# Nanobody swaps against a transthyretin/hydroxyisourate hydrolase domain

The target is a transthyretin/hydroxyisourate hydrolase domain-containing protein from Pseudomonadota.

Target sequence: MKSISSHVLDGVRGSDAIGLRVSAYRLAATGEKSKIVEVQTDRSGRLTIEVDPCDDDSETRYEFVFHSREYFAEHALDGLKSPIHETVIRLDLSEVETCCHVPIIMSPHTYSTWWSSSDR

Starting nanobody, numbered sequentially along the chain: EVQLQASGGGLVQPGGSLRLSCAASGITVSSYKMSWYRQAPGKQREVVATISRDGKPLYQDSVEGRFTISRDMAKNTVYLQMNSLKPEDTAVYFCNALRVDEIDYDYWGQGTQVTVSS

All structures and outcomes here are computed predictions, plausible but untested by experiment.

## L98S

The nanobody's Leu98, in CDR3, rests against the target's Ile18. Can a small, polar serine take its place?

Predicted binding is reduced, and the model finds no reliable placement for the variant. Serine probably leaves Ile18 without a suitable hydrophobic partner.

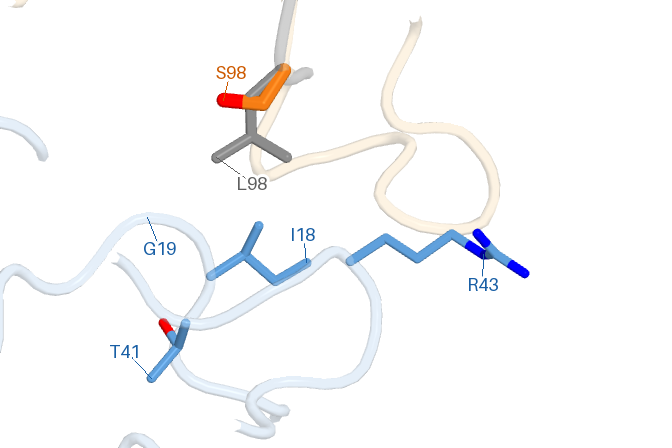
L98S overlaid on the earlier pose near target Ile18 and Arg43, with the old side chain gray, the new one orange and target residues blue. Dashes in these pictures mark polar contacts in a single prediction; the text counts only contacts that most of the models share.

## Y105L

Tyr105, also in CDR3, only grazes the target's Arg43. What happens with leucine here?

The calculation disfavors the swap, and the docking becomes uncertain. So faint a contact does not explain the loss, though leucine may suit the loop's shape less well.

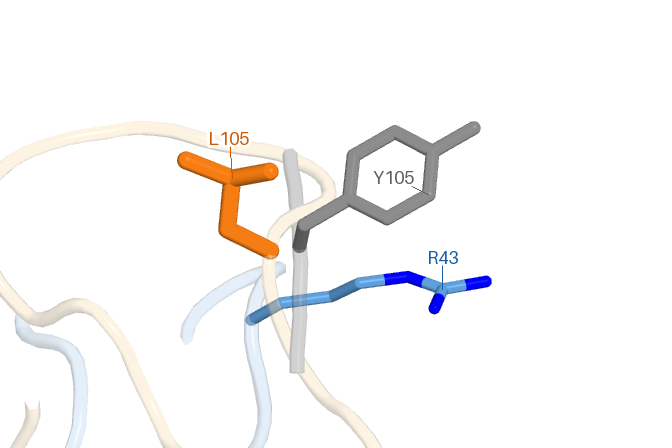
Y105L beside target Arg43.

## R99I

CDR3's Arg99 makes only a glancing contact with the target's Ile18. How does a hydrophobic isoleucine fare?

Predicted binding is reduced, with no dependable pose. The contacts offer no clear cause.

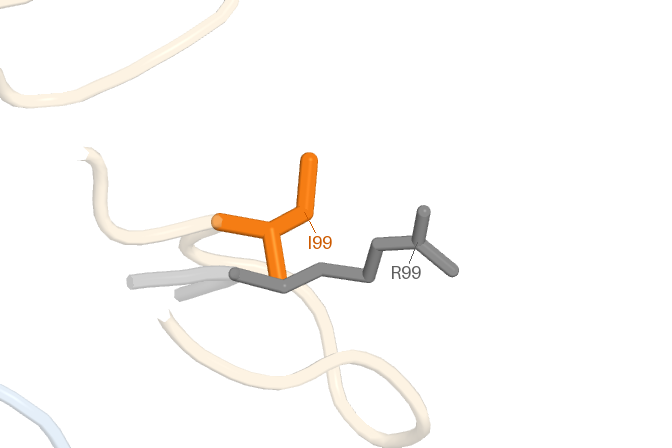
R99I, with no target residue close enough to draw.

## D106G

Asp106 in CDR3 forms a salt bridge with the target's Arg43. What does removing its side chain do?

This step is disfavored by the calculation, which cannot settle on a complex. Glycine has no charge to offer the arginine and may also loosen the loop.

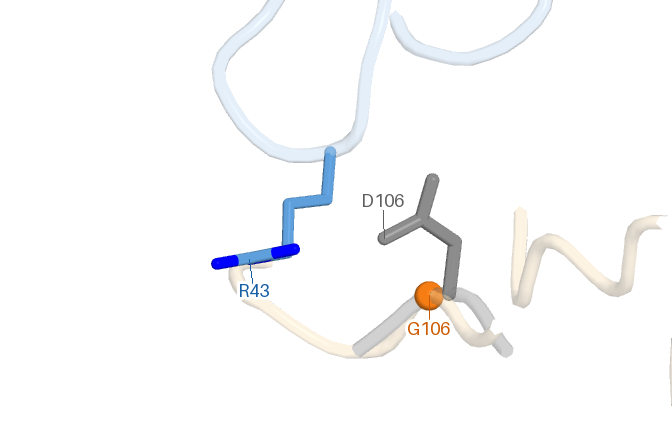
D106G beside target Arg43.

## E102G

CDR3's Glu102 just brushes the target's Ile18. How does glycine do in this position?

Predicted binding is improved, and E102G becomes the current lead. Gly102 still hardly reaches Ile18, so direct contact does not explain the gain. Glycine may let the loop turn more easily, or shedding the charge may help.

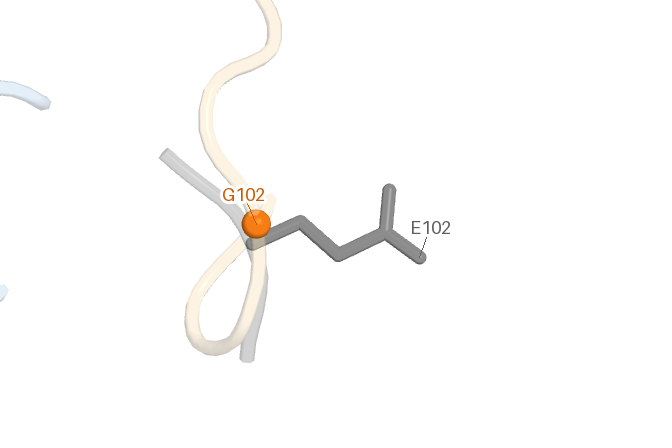
E102G, with no target residue close enough to draw.

## D104A

Asp104 in CDR3 lies at the edge of contact with the target's Arg43. Will alanine serve?

The calculation disfavors it and gives no trustworthy pose. The aspartate may support the loop or attract the arginine from a distance.

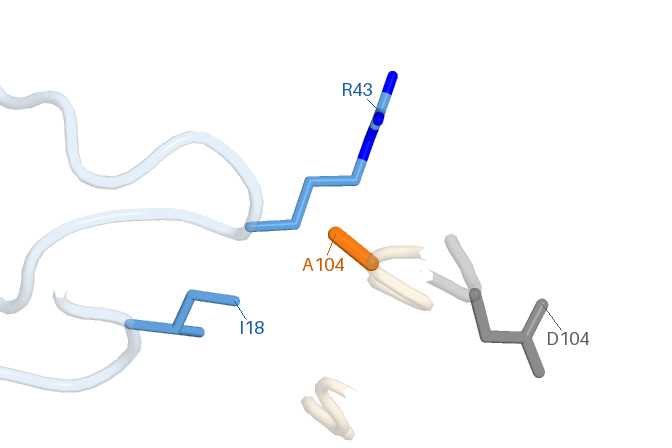
D104A overlaid on the earlier pose, near target Ile18 and Arg43.

## L58Y

Leu58, in CDR2, leans on Glu70 in a target helix. What does a larger, aromatic tyrosine change?

Predicted binding is essentially unchanged, so the current lead keeps leucine. Tyr58 retains the Glu70 contact and reaches the target's Arg21, while the nanobody's Gln44 stops packing against the target's Val37. The gain and loss may cancel.

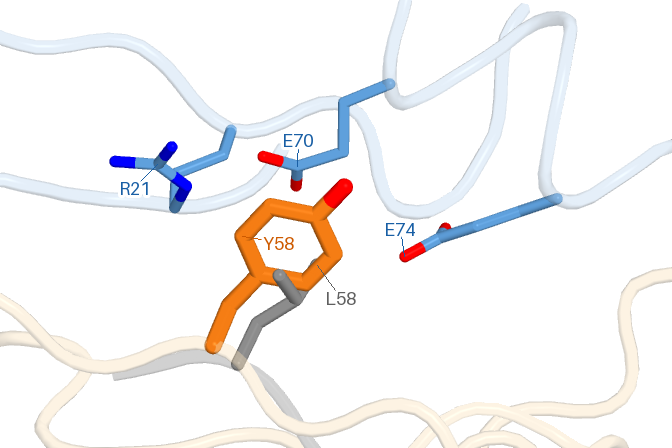
L58Y with target Arg21, Glu70 and Glu74.

## L98K

In the current lead, Leu98 nestles against both Ile18 and Arg43 of the target. Can lysine's long chain do that job?

Predicted binding is sharply reduced, and no convincing pose emerges. A positive charge is probably unwelcome between a hydrophobic residue and an arginine.

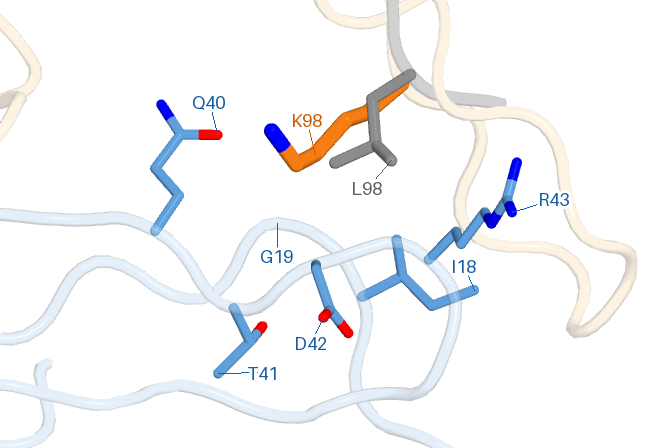
L98K with nearby target residues including Ile18 and Arg43.

## L98I

Isoleucine matches leucine in size and hydrophobicity. Can it take over Leu98's packing against the target's Ile18 and Arg43?

The calculation strongly disfavors it, leaving the binding mode unresolved. Isoleucine branches closer to the backbone, which suggests that this site needs leucine's shape as well as its chemistry.

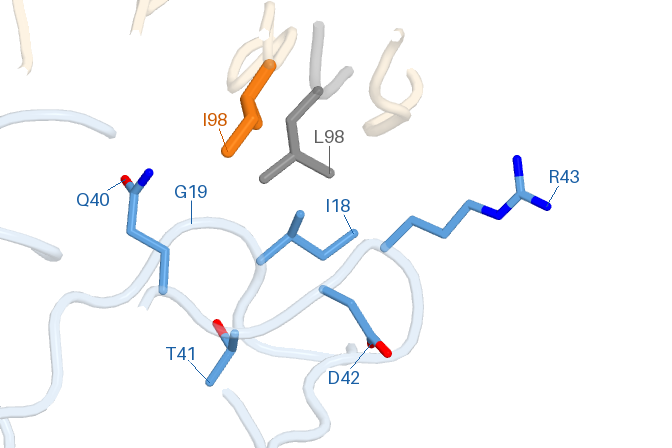
L98I with nearby target residues including Ile18 and Arg43.

## S35L

The nanobody's Ser35, in CDR1, hydrogen-bonds to Gln40 on a target strand. What if it becomes leucine?

Predicted binding is greatly reduced, and the model cannot place the nanobody with confidence. Leucine lacks the hydroxyl and probably crowds Gln40.

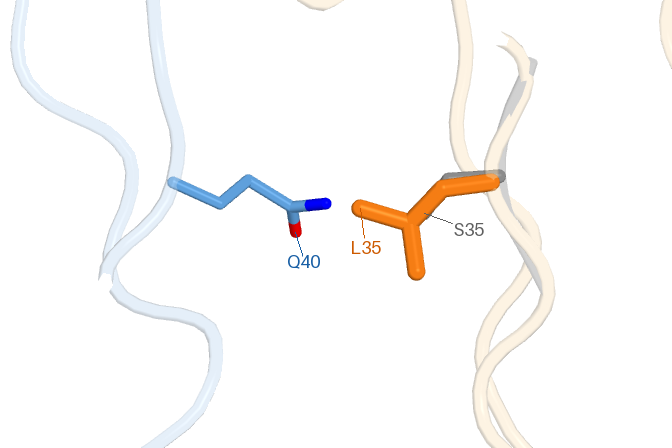
S35L overlaid on the earlier pose, beside target Gln40.

## S52Y

Ser52 in CDR2 lightly touches the target's Glu74. What does a tyrosine do here?

The swap is heavily disfavored by the calculation, with no reliable complex. There may be too little room for a ring beside the target's helix.

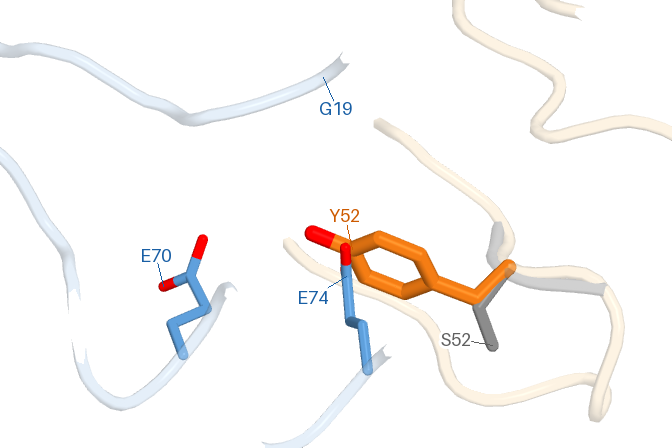
S52Y overlaid on the earlier pose, near target Gly19, Glu70 and Glu74.

## K33N

CDR1's Lys33 hydrogen-bonds to the target's Gln40 and Gly19 backbone, and forms a salt bridge with its Glu74. Can asparagine stand in?

Predicted binding is much reduced, and the pose is uncertain. Shorter and neutral, asparagine cannot form the salt bridge and is unlikely to span these partners.

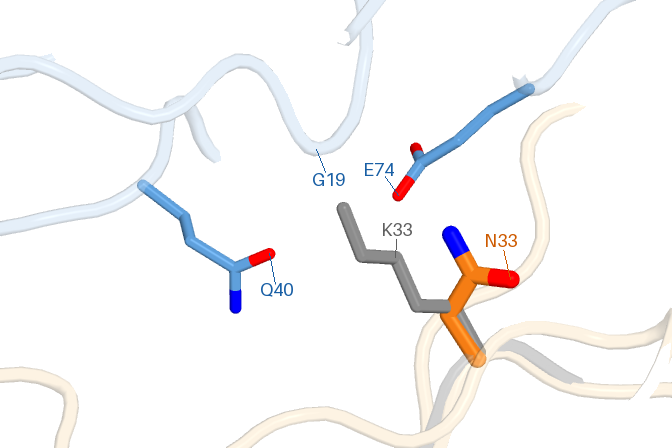
K33N overlaid on the earlier pose, near target Gly19, Gln40 and Glu74.

## V100F

Val100 in CDR3 sits against His75 in a target helix. How does phenylalanine compare?

The calculation disfavors it and yields no firm docking. The broad, rigid ring may not fit the available space.

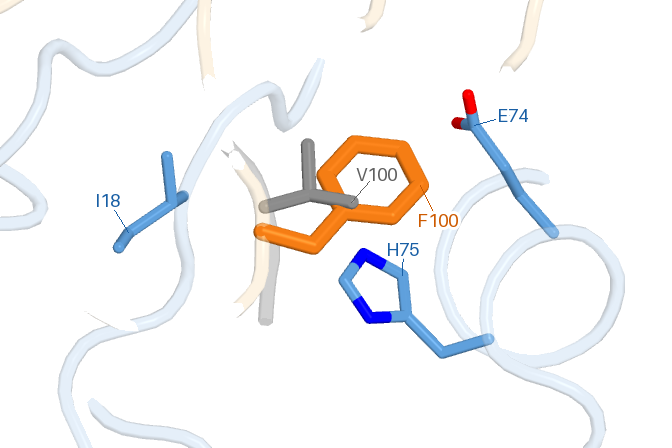
V100F with target Ile18, Glu74 and His75.

## K33R

Arginine shares lysine's positive charge. Can it inherit Lys33's bonds to the target's Gly19, Gln40 and Glu74?

Predicted binding is steeply reduced, again without a credible pose. Charge alone seems insufficient: arginine's wide, flat tip probably cannot sit where lysine's compact amine meets all three partners.

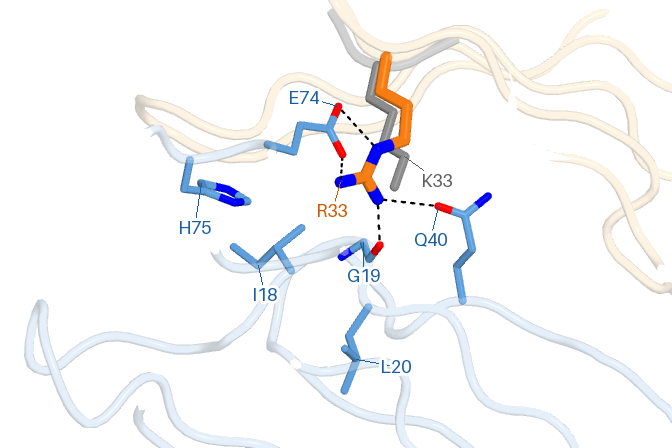
K33R with nearby target residues including Gly19, Gln40 and Glu74.

## S35Y

Tyrosine, like serine, carries a hydroxyl. Can it replace Ser35 as a hydrogen-bond partner for the target's Gln40?

The calculation disfavors it by a wide margin and finds no stable answer for the pose. The hydroxyl sits much farther out, and the results for leucine and tyrosine together suggest a tight space.

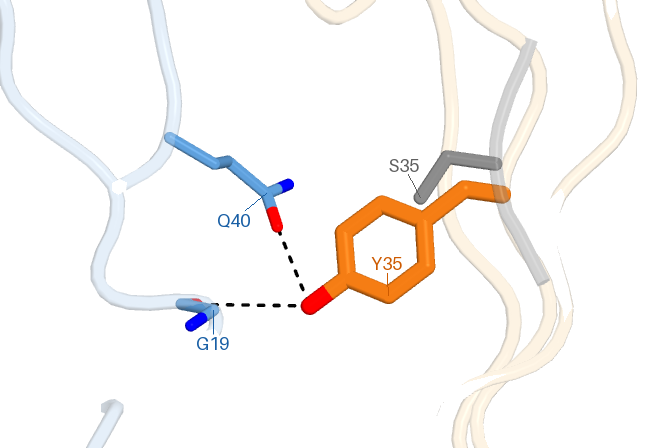
S35Y with target Gly19 and Gln40.

## V100L

Leucine is one carbon larger than Val100, which contacts the target's His75. What does that difference do?

The swap is favored by the calculation and joins E102G in the current lead. Leu100 packs against the target's Ile18 and Glu74 as well as His75. Elsewhere, the nanobody's Lys33 gains packing with Glu74, and its framework Gln60 with the target's Glu38. Leucine likely fills space that valine leaves open, while being more adaptable than phenylalanine.

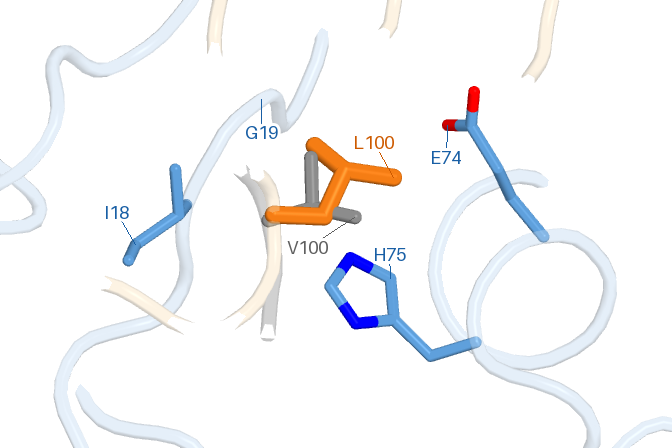
V100L with target Ile18, Gly19, Glu74 and His75.

## Y105P

In the current lead, Tyr105 lies against the target's Arg43. What happens with proline, which constrains the backbone?

Predicted binding is greatly improved, and the swap is kept. Pro105 itself scarcely meets Arg43, but the backbones of the nanobody's Gly102 and Asp104 now hydrogen-bond to that arginine, and its Asp106 bonds to the arginine's backbone. The nanobody's Ser52 and Leu100 lose their packing against the target's Glu74.

Proline probably holds CDR3 in a shape that presents these new bonding groups, something leucine would not enforce.

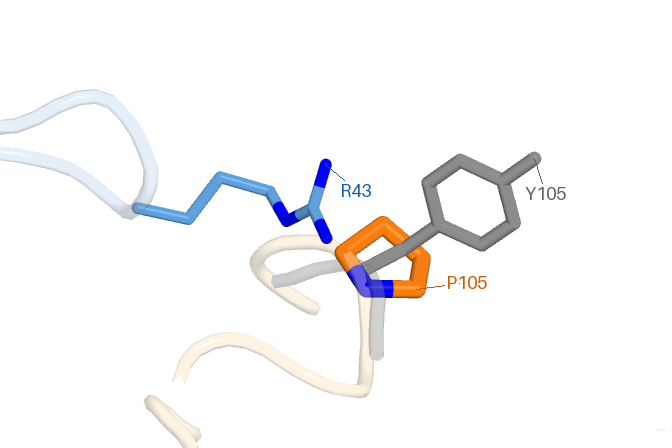
Y105P beside target Arg43.

## V100L/E102G/Y105P

The best design overall carries these three CDR3 swaps. Its predicted binding is greatly improved over the start, and its interface is modelled with confidence.

Final nanobody: EVQLQASGGGLVQPGGSLRLSCAASGITVSSYKMSWYRQAPGKQREVVATISRDGKPLYQDSVEGRFTISRDMAKNTVYLQMNSLKPEDTAVYFCNALRLDGIDPDYWGQGTQVTVSS

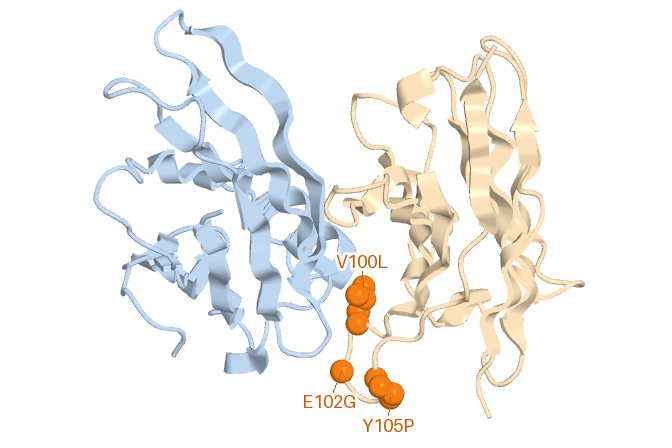
The whole final complex, with the target pale blue, the nanobody pale orange and side chains that differ from the start as orange spheres.

## What this target wants

The predictions favor a precise polar fit around the target's Gln40, which hydrogen-bonds to the nanobody's Lys33, Ser35 and Tyr37. Lysine at 33 also reaches the target's Gly19 and Glu74, and neither asparagine nor arginine replaces it. Small serines are preferred at nanobody positions 35 and 52 over the bulky residues tried.

The framework contributes too, though no swap tests it. Its Val47 pairs backbones with the target's Glu38 and packs along Glu38 to Gln40, while its Gln44 contacts the target's Val37, Thr48 and Glu50. In CDR2, position 58 accepts leucine or tyrosine against the target's Glu70.

In CDR3, the predictions favor leucine at both 98 and 100, covering the target's Ile18, Arg43 and His75. Serine, lysine or isoleucine at 98 and phenylalanine at 100 are best avoided. Gly102 and Pro105 appear to help through loop shape, allowing backbone hydrogen bonds to the target's Arg43. Arg99, Asp104 and Asp106 are each preferred to the one alternative tried, although Asp106 ends up near the like charge of the target's Asp42. Even a residue that hardly touches the target can matter to predicted binding.